Reading the Interface of a Minibinder for CcdA

The surface this binder covers is a patchwork of loops, helix and strand, with nonpolar side chains set among polar and charged ones. It belongs to cytochrome c biogenesis protein CcdA from Acetobacteraceae, and the binder is a helical miniprotein of 93 residues. All structures and binding effects here are inferred by computation, not observed in experiments.

Target sequence: MGIATGRMASVLRGGCLLACMALLGACTRHGQEGYARYRTNCGICHHGGEGLKGEIPPITGRVDRIATSPEGRQYLMHVLLNGLNGPLKIDGVPYNFFMPAFRAHLSDEEIASILSYLATRGDTHPAPVFTAAEVARERTHPLSSSTVADERRRLDAIHPLP

Starting binder sequence: SEEDARILNSIVESAQRKMLDMVHKVLASDLSDDEKEDKAEKRSGRIMQKTSRKAKDSGLSPELFQEVLRRVFQKAKELLQKADLGVENISLN

Backbone model:
């Protein structure tokens, strides 16, 4: 592609610019809102995403990879909605992690924005985007936090999640 | 039940006092602001995990277990926000 001259090229560049501005606006708003919600609700324990080895699992660079499958996406939404309680291994490190449920005080939009933000923290391009609608669907199917840990272990048995 | 409520309140109050004591210790230290924030967050996470184990060992129902976590987590957020804003005489109130 080079810089093109002419009416048709000008229209394409103008349309491309508008589309890019819309995409940048959406990414900026989604990322800014998701980061703010992450800091307030997750950063106390997970810090910048590195957690604390052996005590609080790391999450940086993982959410995007887990979200490549429908089962992984469901698992991530279940974790935030219902909490997580039970033994896990992540990168060979054992955790007996207890995470609070957020269904009572985070909206579907807030949960979606947190997960979408975390998905941008990895190397998957384009980053997976979570929606309030899919969170709403998962909200209607409450699980115990120990059931979510069992879900993770089942997924790990098929193909270890990052 | 009244016994379960007493157990829940005891665990929550103990954890909230530990959070407050930790925040006061961190603020009184000669660490930099960034080091204080890092230390307070790490200690808060550890208090949350210890509290979770105590609540699980006490045999609380899943609903009450989550309520313990919710109350302690919300107080931790409040205390860290007050510390960030430079509020004097940070308390549990």
């Amino acid at each position: 592609m080079g810089i093109a001259t002419g009416r048709m090229a000008s229209v394409l560049r103008g349309g491309c610019l508008l589309a890019c501005m819309a995409l940048l606006g959406a990414c900026t708003r989604h990322g800014q809102e998701g980061y703010a919600r992450y800091r307030t609700n997750c950063g106390i324990c997970h810090h910048g995403g590195e957690g604390l080895k052996g005590e609080i699992p790391p999450i940086t660079g993982r959410v995007d990879r887990i979200a490549t499958s429908p089962e992984g996406r469901q698992y991530l939404m279940h974790v935030l909605l219902n909490g997580l309680n039970g033994p896990l291994k992540i990168d060979g490190v054992p955790y007996n992690f207890f995470m609070p449920a957020f269904r009572a005080h985070l909206s579907d939009e807030e949960i979606a924005s947190i997960l979408s933000y975390l998905a941008t923290r990895g190397d998957t391009h384009p980053a997976p985007v979570f929606t309030a609608a899919e969170v709403a669907r998962e909200r209607t199917h409450p699980l115990s936090s120990s059931t979510v840990a069992d879900e993770r272990r089942r997924l790990d048995a098929i193909h270890p999640l990052p | 039940s009244e016994e379960d409520a007493r157990i829940l309140n005891s665990i929550v109050e103990s954890a909230q006092r530990k959070m407050l004591d930790m925040v006061h210790k961190v603020l009184a230290s000669d660490l930099s602001d960034d080091e204080k924030e890092d230390k307070a967050e790490k200690r808060s996470g550890r208090i949350m995990q210890k509290t979770s184990r105590k609540a699980k060992d006490s045999g609380l129902s899943p609903e009450l277990f989550q309520e313990v976590l919710r109350r302690v987590f919300q107080k931790a957020k409040e205390l860290l926000q007050k510390a960030d804003l430079g509020v004097e005489n940070i308390s549990l109130n």

Each variant is built on, and compared with, the working design, meaning the best so far. Edits are always to the binder, and target residues are marked as such.

1. The starting binder cannot be placed on the target with confidence, so what does F73->H in helix 3 do? It brings a large predicted gain. H73 lies against target N41, I44 and F102 and hydrogen-bonds to the backbone of that asparagine. Histidine keeps a flat ring while adding polar nitrogens that phenylalanine lacks, which plausibly anchors the helix. This becomes the working design.

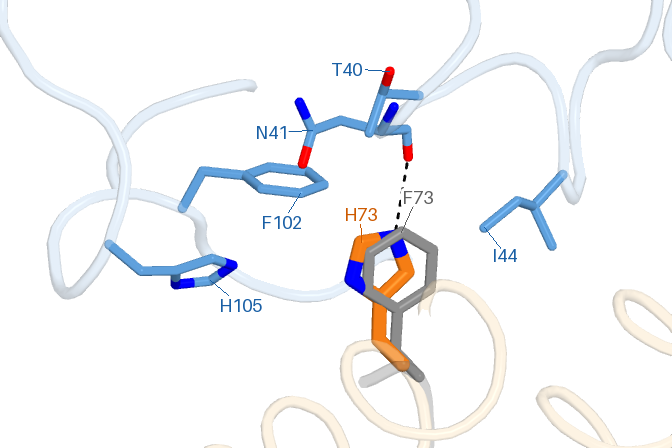
F73->H, with the old side chain gray, the new one orange, and target T40, N41, I44, F102 and H105 blue. Dashes in these pictures mark polar contacts in a single prediction; a bond that most other predictions lack is treated as absent in the text.

2. How does E41->Y + R70->S fare? The pair is disfavored by the calculation and dropped. In helix 2, position 41 moves from target I44 and H47 to target R39, G43 and I44, while S70 hydrogen-bonds to target H105 where arginine rested against it. Contacts form elsewhere, but R46 loses its salt bridge to target E55 and Q49 leaves target F97. Those losses may matter, though neither edit can be singled out.

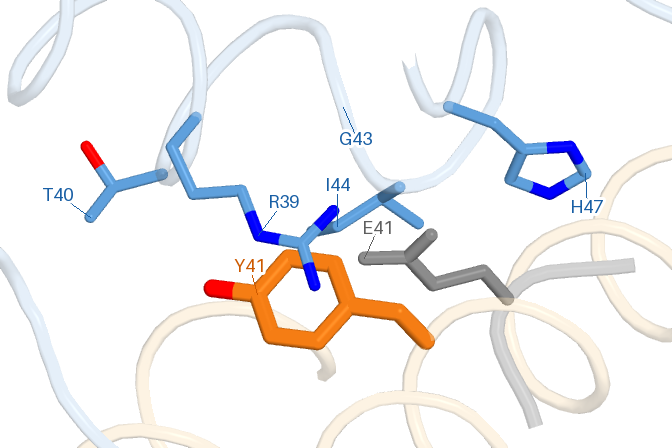
E41->Y beside target R39, G43, I44 and H47.

3. What about R70->H alone? The prediction is essentially unchanged, so arginine stays. Histidine keeps the contact with target H105 and adds a hydrogen bond to it, while K42 loses touch with target L52. An extra hydrogen bond need not improve an interface.

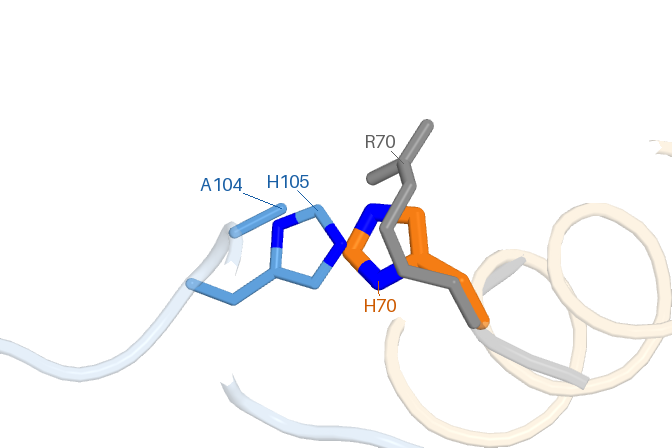
R70->H beside target A104 and H105.

4. Does R70->Q + L80->F, both in helix 3, change the picture? This variant comes out ahead in the prediction, and both edits are kept. Q70 still meets target H105, and F80, like leucine, meets target I44. Helix 2 gains contacts with target G43, L52 and F98, though R53 loses a hydrogen bond to the backbone of target N96. The broader ring may cover the isoleucine better, but the credit belongs to the pair.

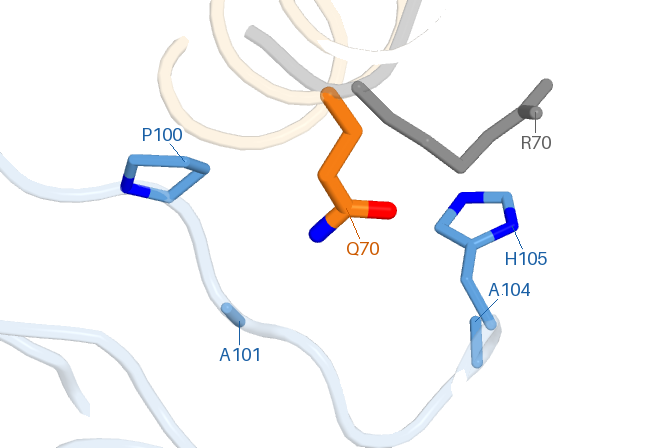
R70->Q near target P100, A101, A104 and H105.

5. What follows from R53->K + D84->S? The calculation finds little difference, and neither edit is kept. K53 only grazes target F98, which arginine leaned on, and S84 gives up the salt bridge to target R39. A new hydrogen bond from K56 to target N85 may compensate, or the bridge may be worth little.

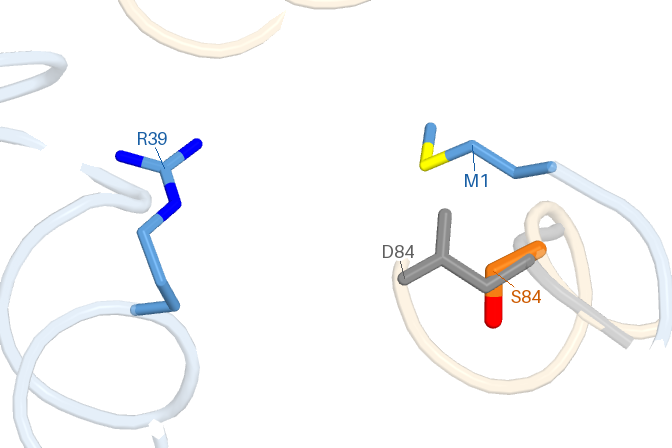
D84->S with target M1 and R39.

6. Where does K42->T + Q66->A land? It falls behind in the prediction and is set aside. T42 scarcely reaches target L52, lysine's partner. Q66, in helix 3, lay against target P100 and hydrogen-bonded to the backbone of target M99 and A101, whereas alanine makes no lasting contact. Losing that amide is a plausible cost, although the edits are not separated.

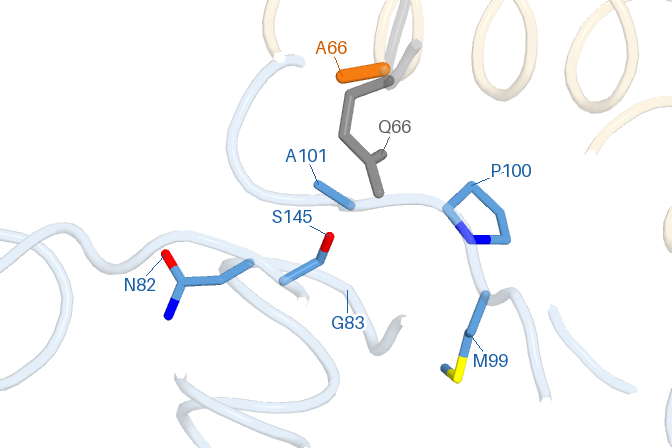
Q66->A facing target M99, P100 and A101.

7. What does K42->R + R53->Y do in helix 2? It leaves predicted binding about level, and the working design stands. R42 exchanges contact with target L52 for a salt bridge to target E50. Y53 exchanges target F98 for a hydrogen bond to the backbone of target N96. The polar gains may simply offset the lost packing.

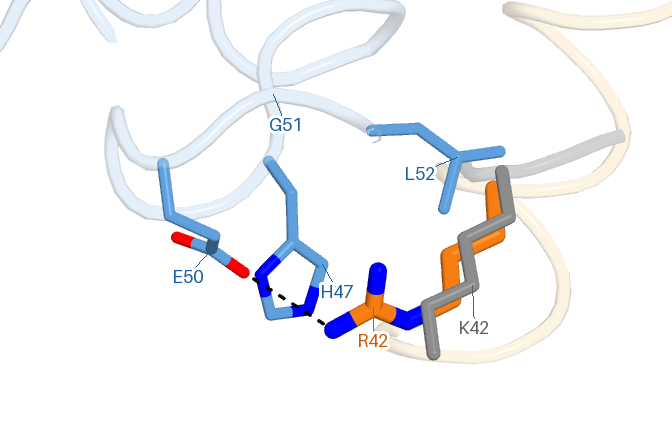
K42->R among target H47, E50, G51 and L52.

8. And R53->H + F65->Y? The calculation has no real preference, so neither is carried forward. H53 keeps contact with target F98 and adds a hydrogen bond to the backbone of target N96. Y65 sits against target N85 and F98 as phenylalanine did, suggesting that either ring serves.

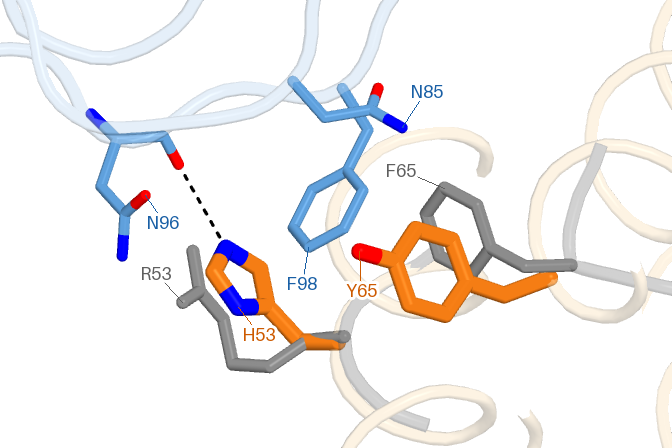
F65->Y and R53->H around target N85, N96 and F98.

9. How is L69->H in helix 3 received? It causes a large predicted loss, and leucine stays. Leucine touched target F98 and P100, but histidine retains only the proline. The binder shifts, and helix 2 loses its hold on target L52 and E55, despite a new salt bridge from E41 to target R39. A polar ring probably suits this greasy patch poorly.

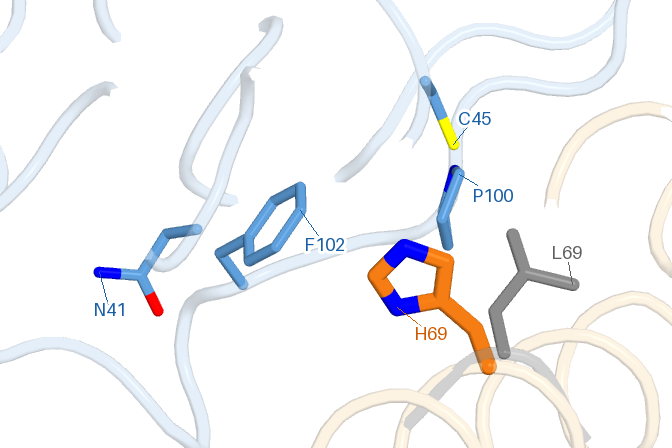
L69->H with target N41, C45, P100 and F102, the old binder laid onto the new pose.

10. What happens with A76->K, further along that helix? The variant is expected to be a much weaker binder and is discarded. Alanine only brushes target I44, yet with lysine the binder can no longer be placed reliably. There is probably no room for a long, charged side chain, so a light contact need not mean a free position.

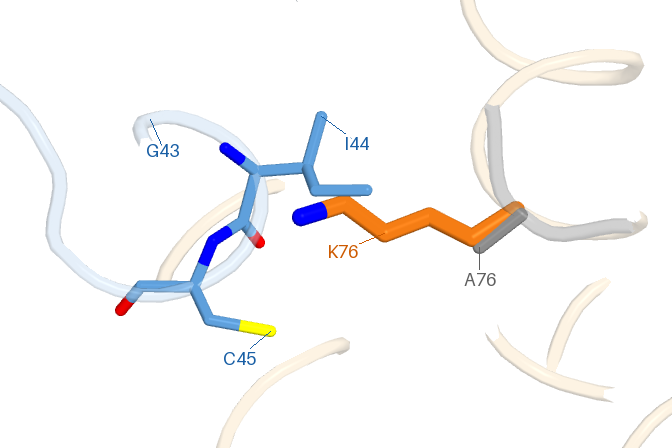
A76->K by target G43, I44 and C45, the variant laid onto the earlier design's pose.

11. Does reversing a charge with K77->E matter? The calculation strongly disfavors it, so lysine remains. K77 touched target T40 and N41 and hydrogen-bonded to the latter, while glutamate keeps only the threonine contact. Lysine donates hydrogen bonds and glutamate normally cannot, which may explain the loss.

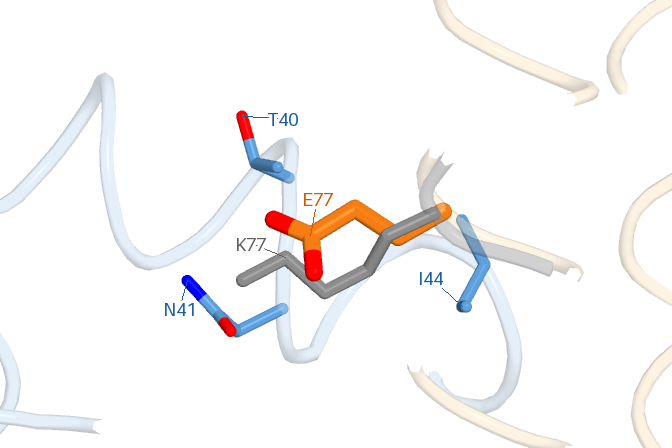
K77->E next to target T40, N41 and I44.

12. What is the effect of M48->I in helix 2? The prediction hardly moves, and methionine is retained. It lightly touches target C45 and F98, while isoleucine skims only the cysteine. Both are nonpolar, and such faint contact seems to leave little at stake.

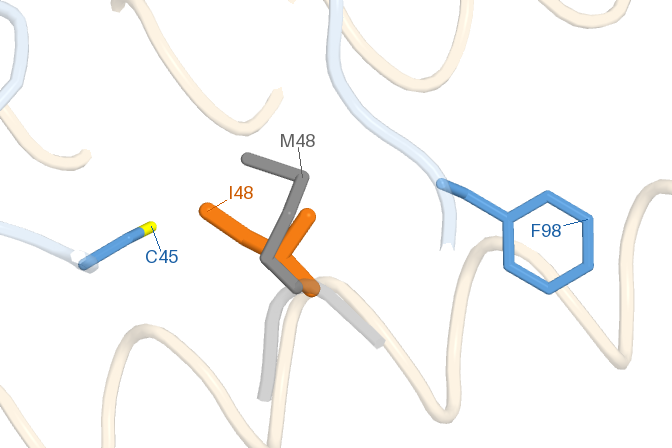
M48->I with target C45 and F98.

13. How does Q66->N + F80->Y compare? It comes out far behind in the prediction and is not kept. Asparagine, one carbon shorter, loses the hydrogen bonds to the backbone of target M99 and A101. Y80 still meets target I44, but H73 loses contact with that residue and S44 loses its bond to that residue's backbone. Shorter reach, the added hydroxyl or both could be responsible.

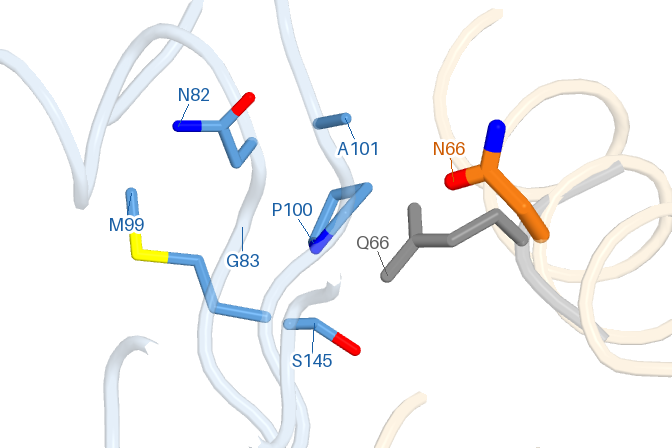
Q66->N facing target M99, P100 and A101.

14. What does K42->R do by itself? The result is a predicted tie, and lysine stays. Arginine leaves target L52 for a salt bridge to target E50 and a hydrogen bond to the backbone of target G51. Such polar partners may be served nearly as well by water.

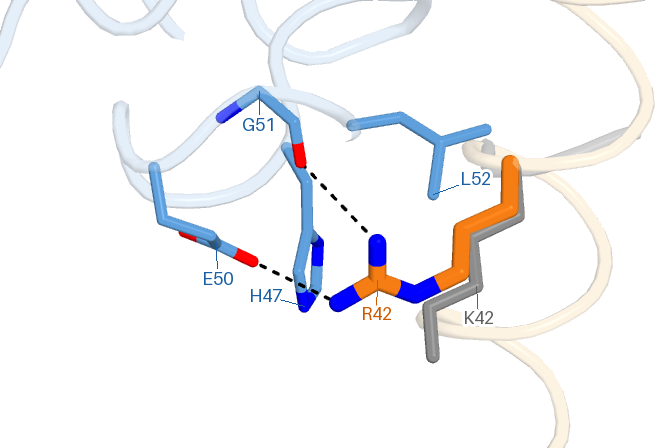
K42->R with target E50, G51 and L52, the old binder laid onto the new pose.

15. What comes of K56->I + Q70->W? A large predicted loss follows, and both edits are dropped. I56 touches target F98 as lysine did, and W70 adds target F102 to its contact with target H105. However, the binder shifts, parting L69 from target F98 and H73 from target I44. The bulky tryptophan may displace helix 3, though it is not tested alone.

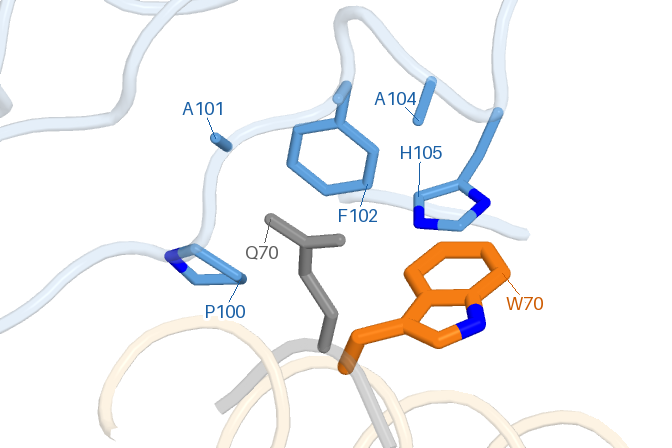
Q70->W near target P100, F102 and H105.

16. How does S52->G + D84->R turn out? The calculation favors it, and both edits join the working design. G52 has less contact with target F98 than serine had. R84 replaces a salt bridge to target R39 with close contact between like charges, and K77 leaves target T40. Arginines can stack, but these contacts do not explain the gain or show which edit supplies it.

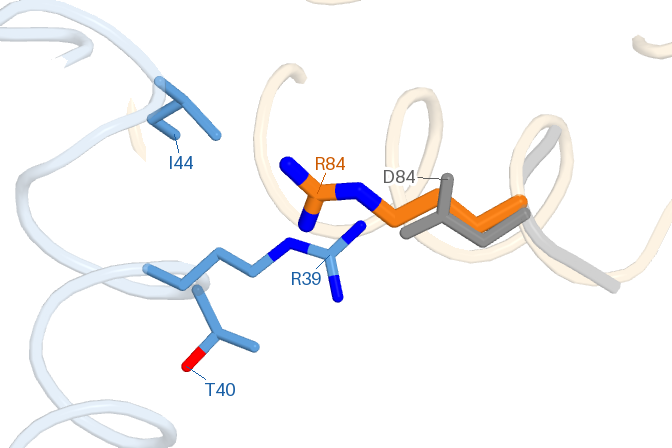
D84->R beside target R39, T40 and I44.

The best design overall is variant 16, which carries S52->G + R70->Q + F73->H + L80->F + D84->R. Its interface is confidently modelled, and it is expected to be a much stronger binder than the start.

Final binder sequence: SEEDARILNSIVESAQRKMLDMVHKVLASDLSDDEKEDKAEKRSGRIMQKTGRKAKDSGLSPELFQEVLQRVHQKAKELFQKARLGVENISLN

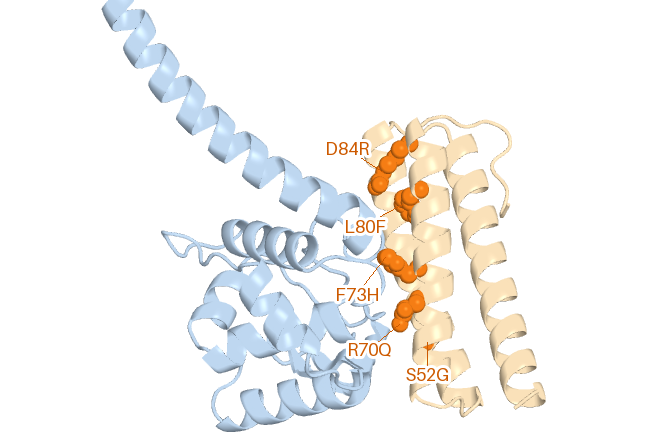
The final complex, with the target pale blue, the binder pale orange and side chains that differ from the start as orange spheres.

The predictions favor a helix 3 that combines snug packing with hydrogen bonds to the target's backbone. They prefer histidine at 73 and lysine at 77 for target N41, a small alanine at 76, and nonpolar leucine at 69 against target F98 and P100. Paired edits also support glutamine at 66, reaching the backbone of target M99 and A101, and phenylalanine at 80 against target I44. Glutamine at 70, glycine at 52 and arginine at 84 are likewise favored only as members of pairs.

Helix 2 completes the modelled interface, with salt bridges from E37 and R46 to target R39 and E55, and hydrogen bonds from S44 and Q49 to the target backbone, though these positions are not varied. Extra polar contacts from 42, 53 or 70 bring no evident predicted benefit. The calculations argue against a polar ring at 69, a long charged residue at 76 and an acid at 77, and, less certainly, against shortening 66 or placing a bulky ring at 70.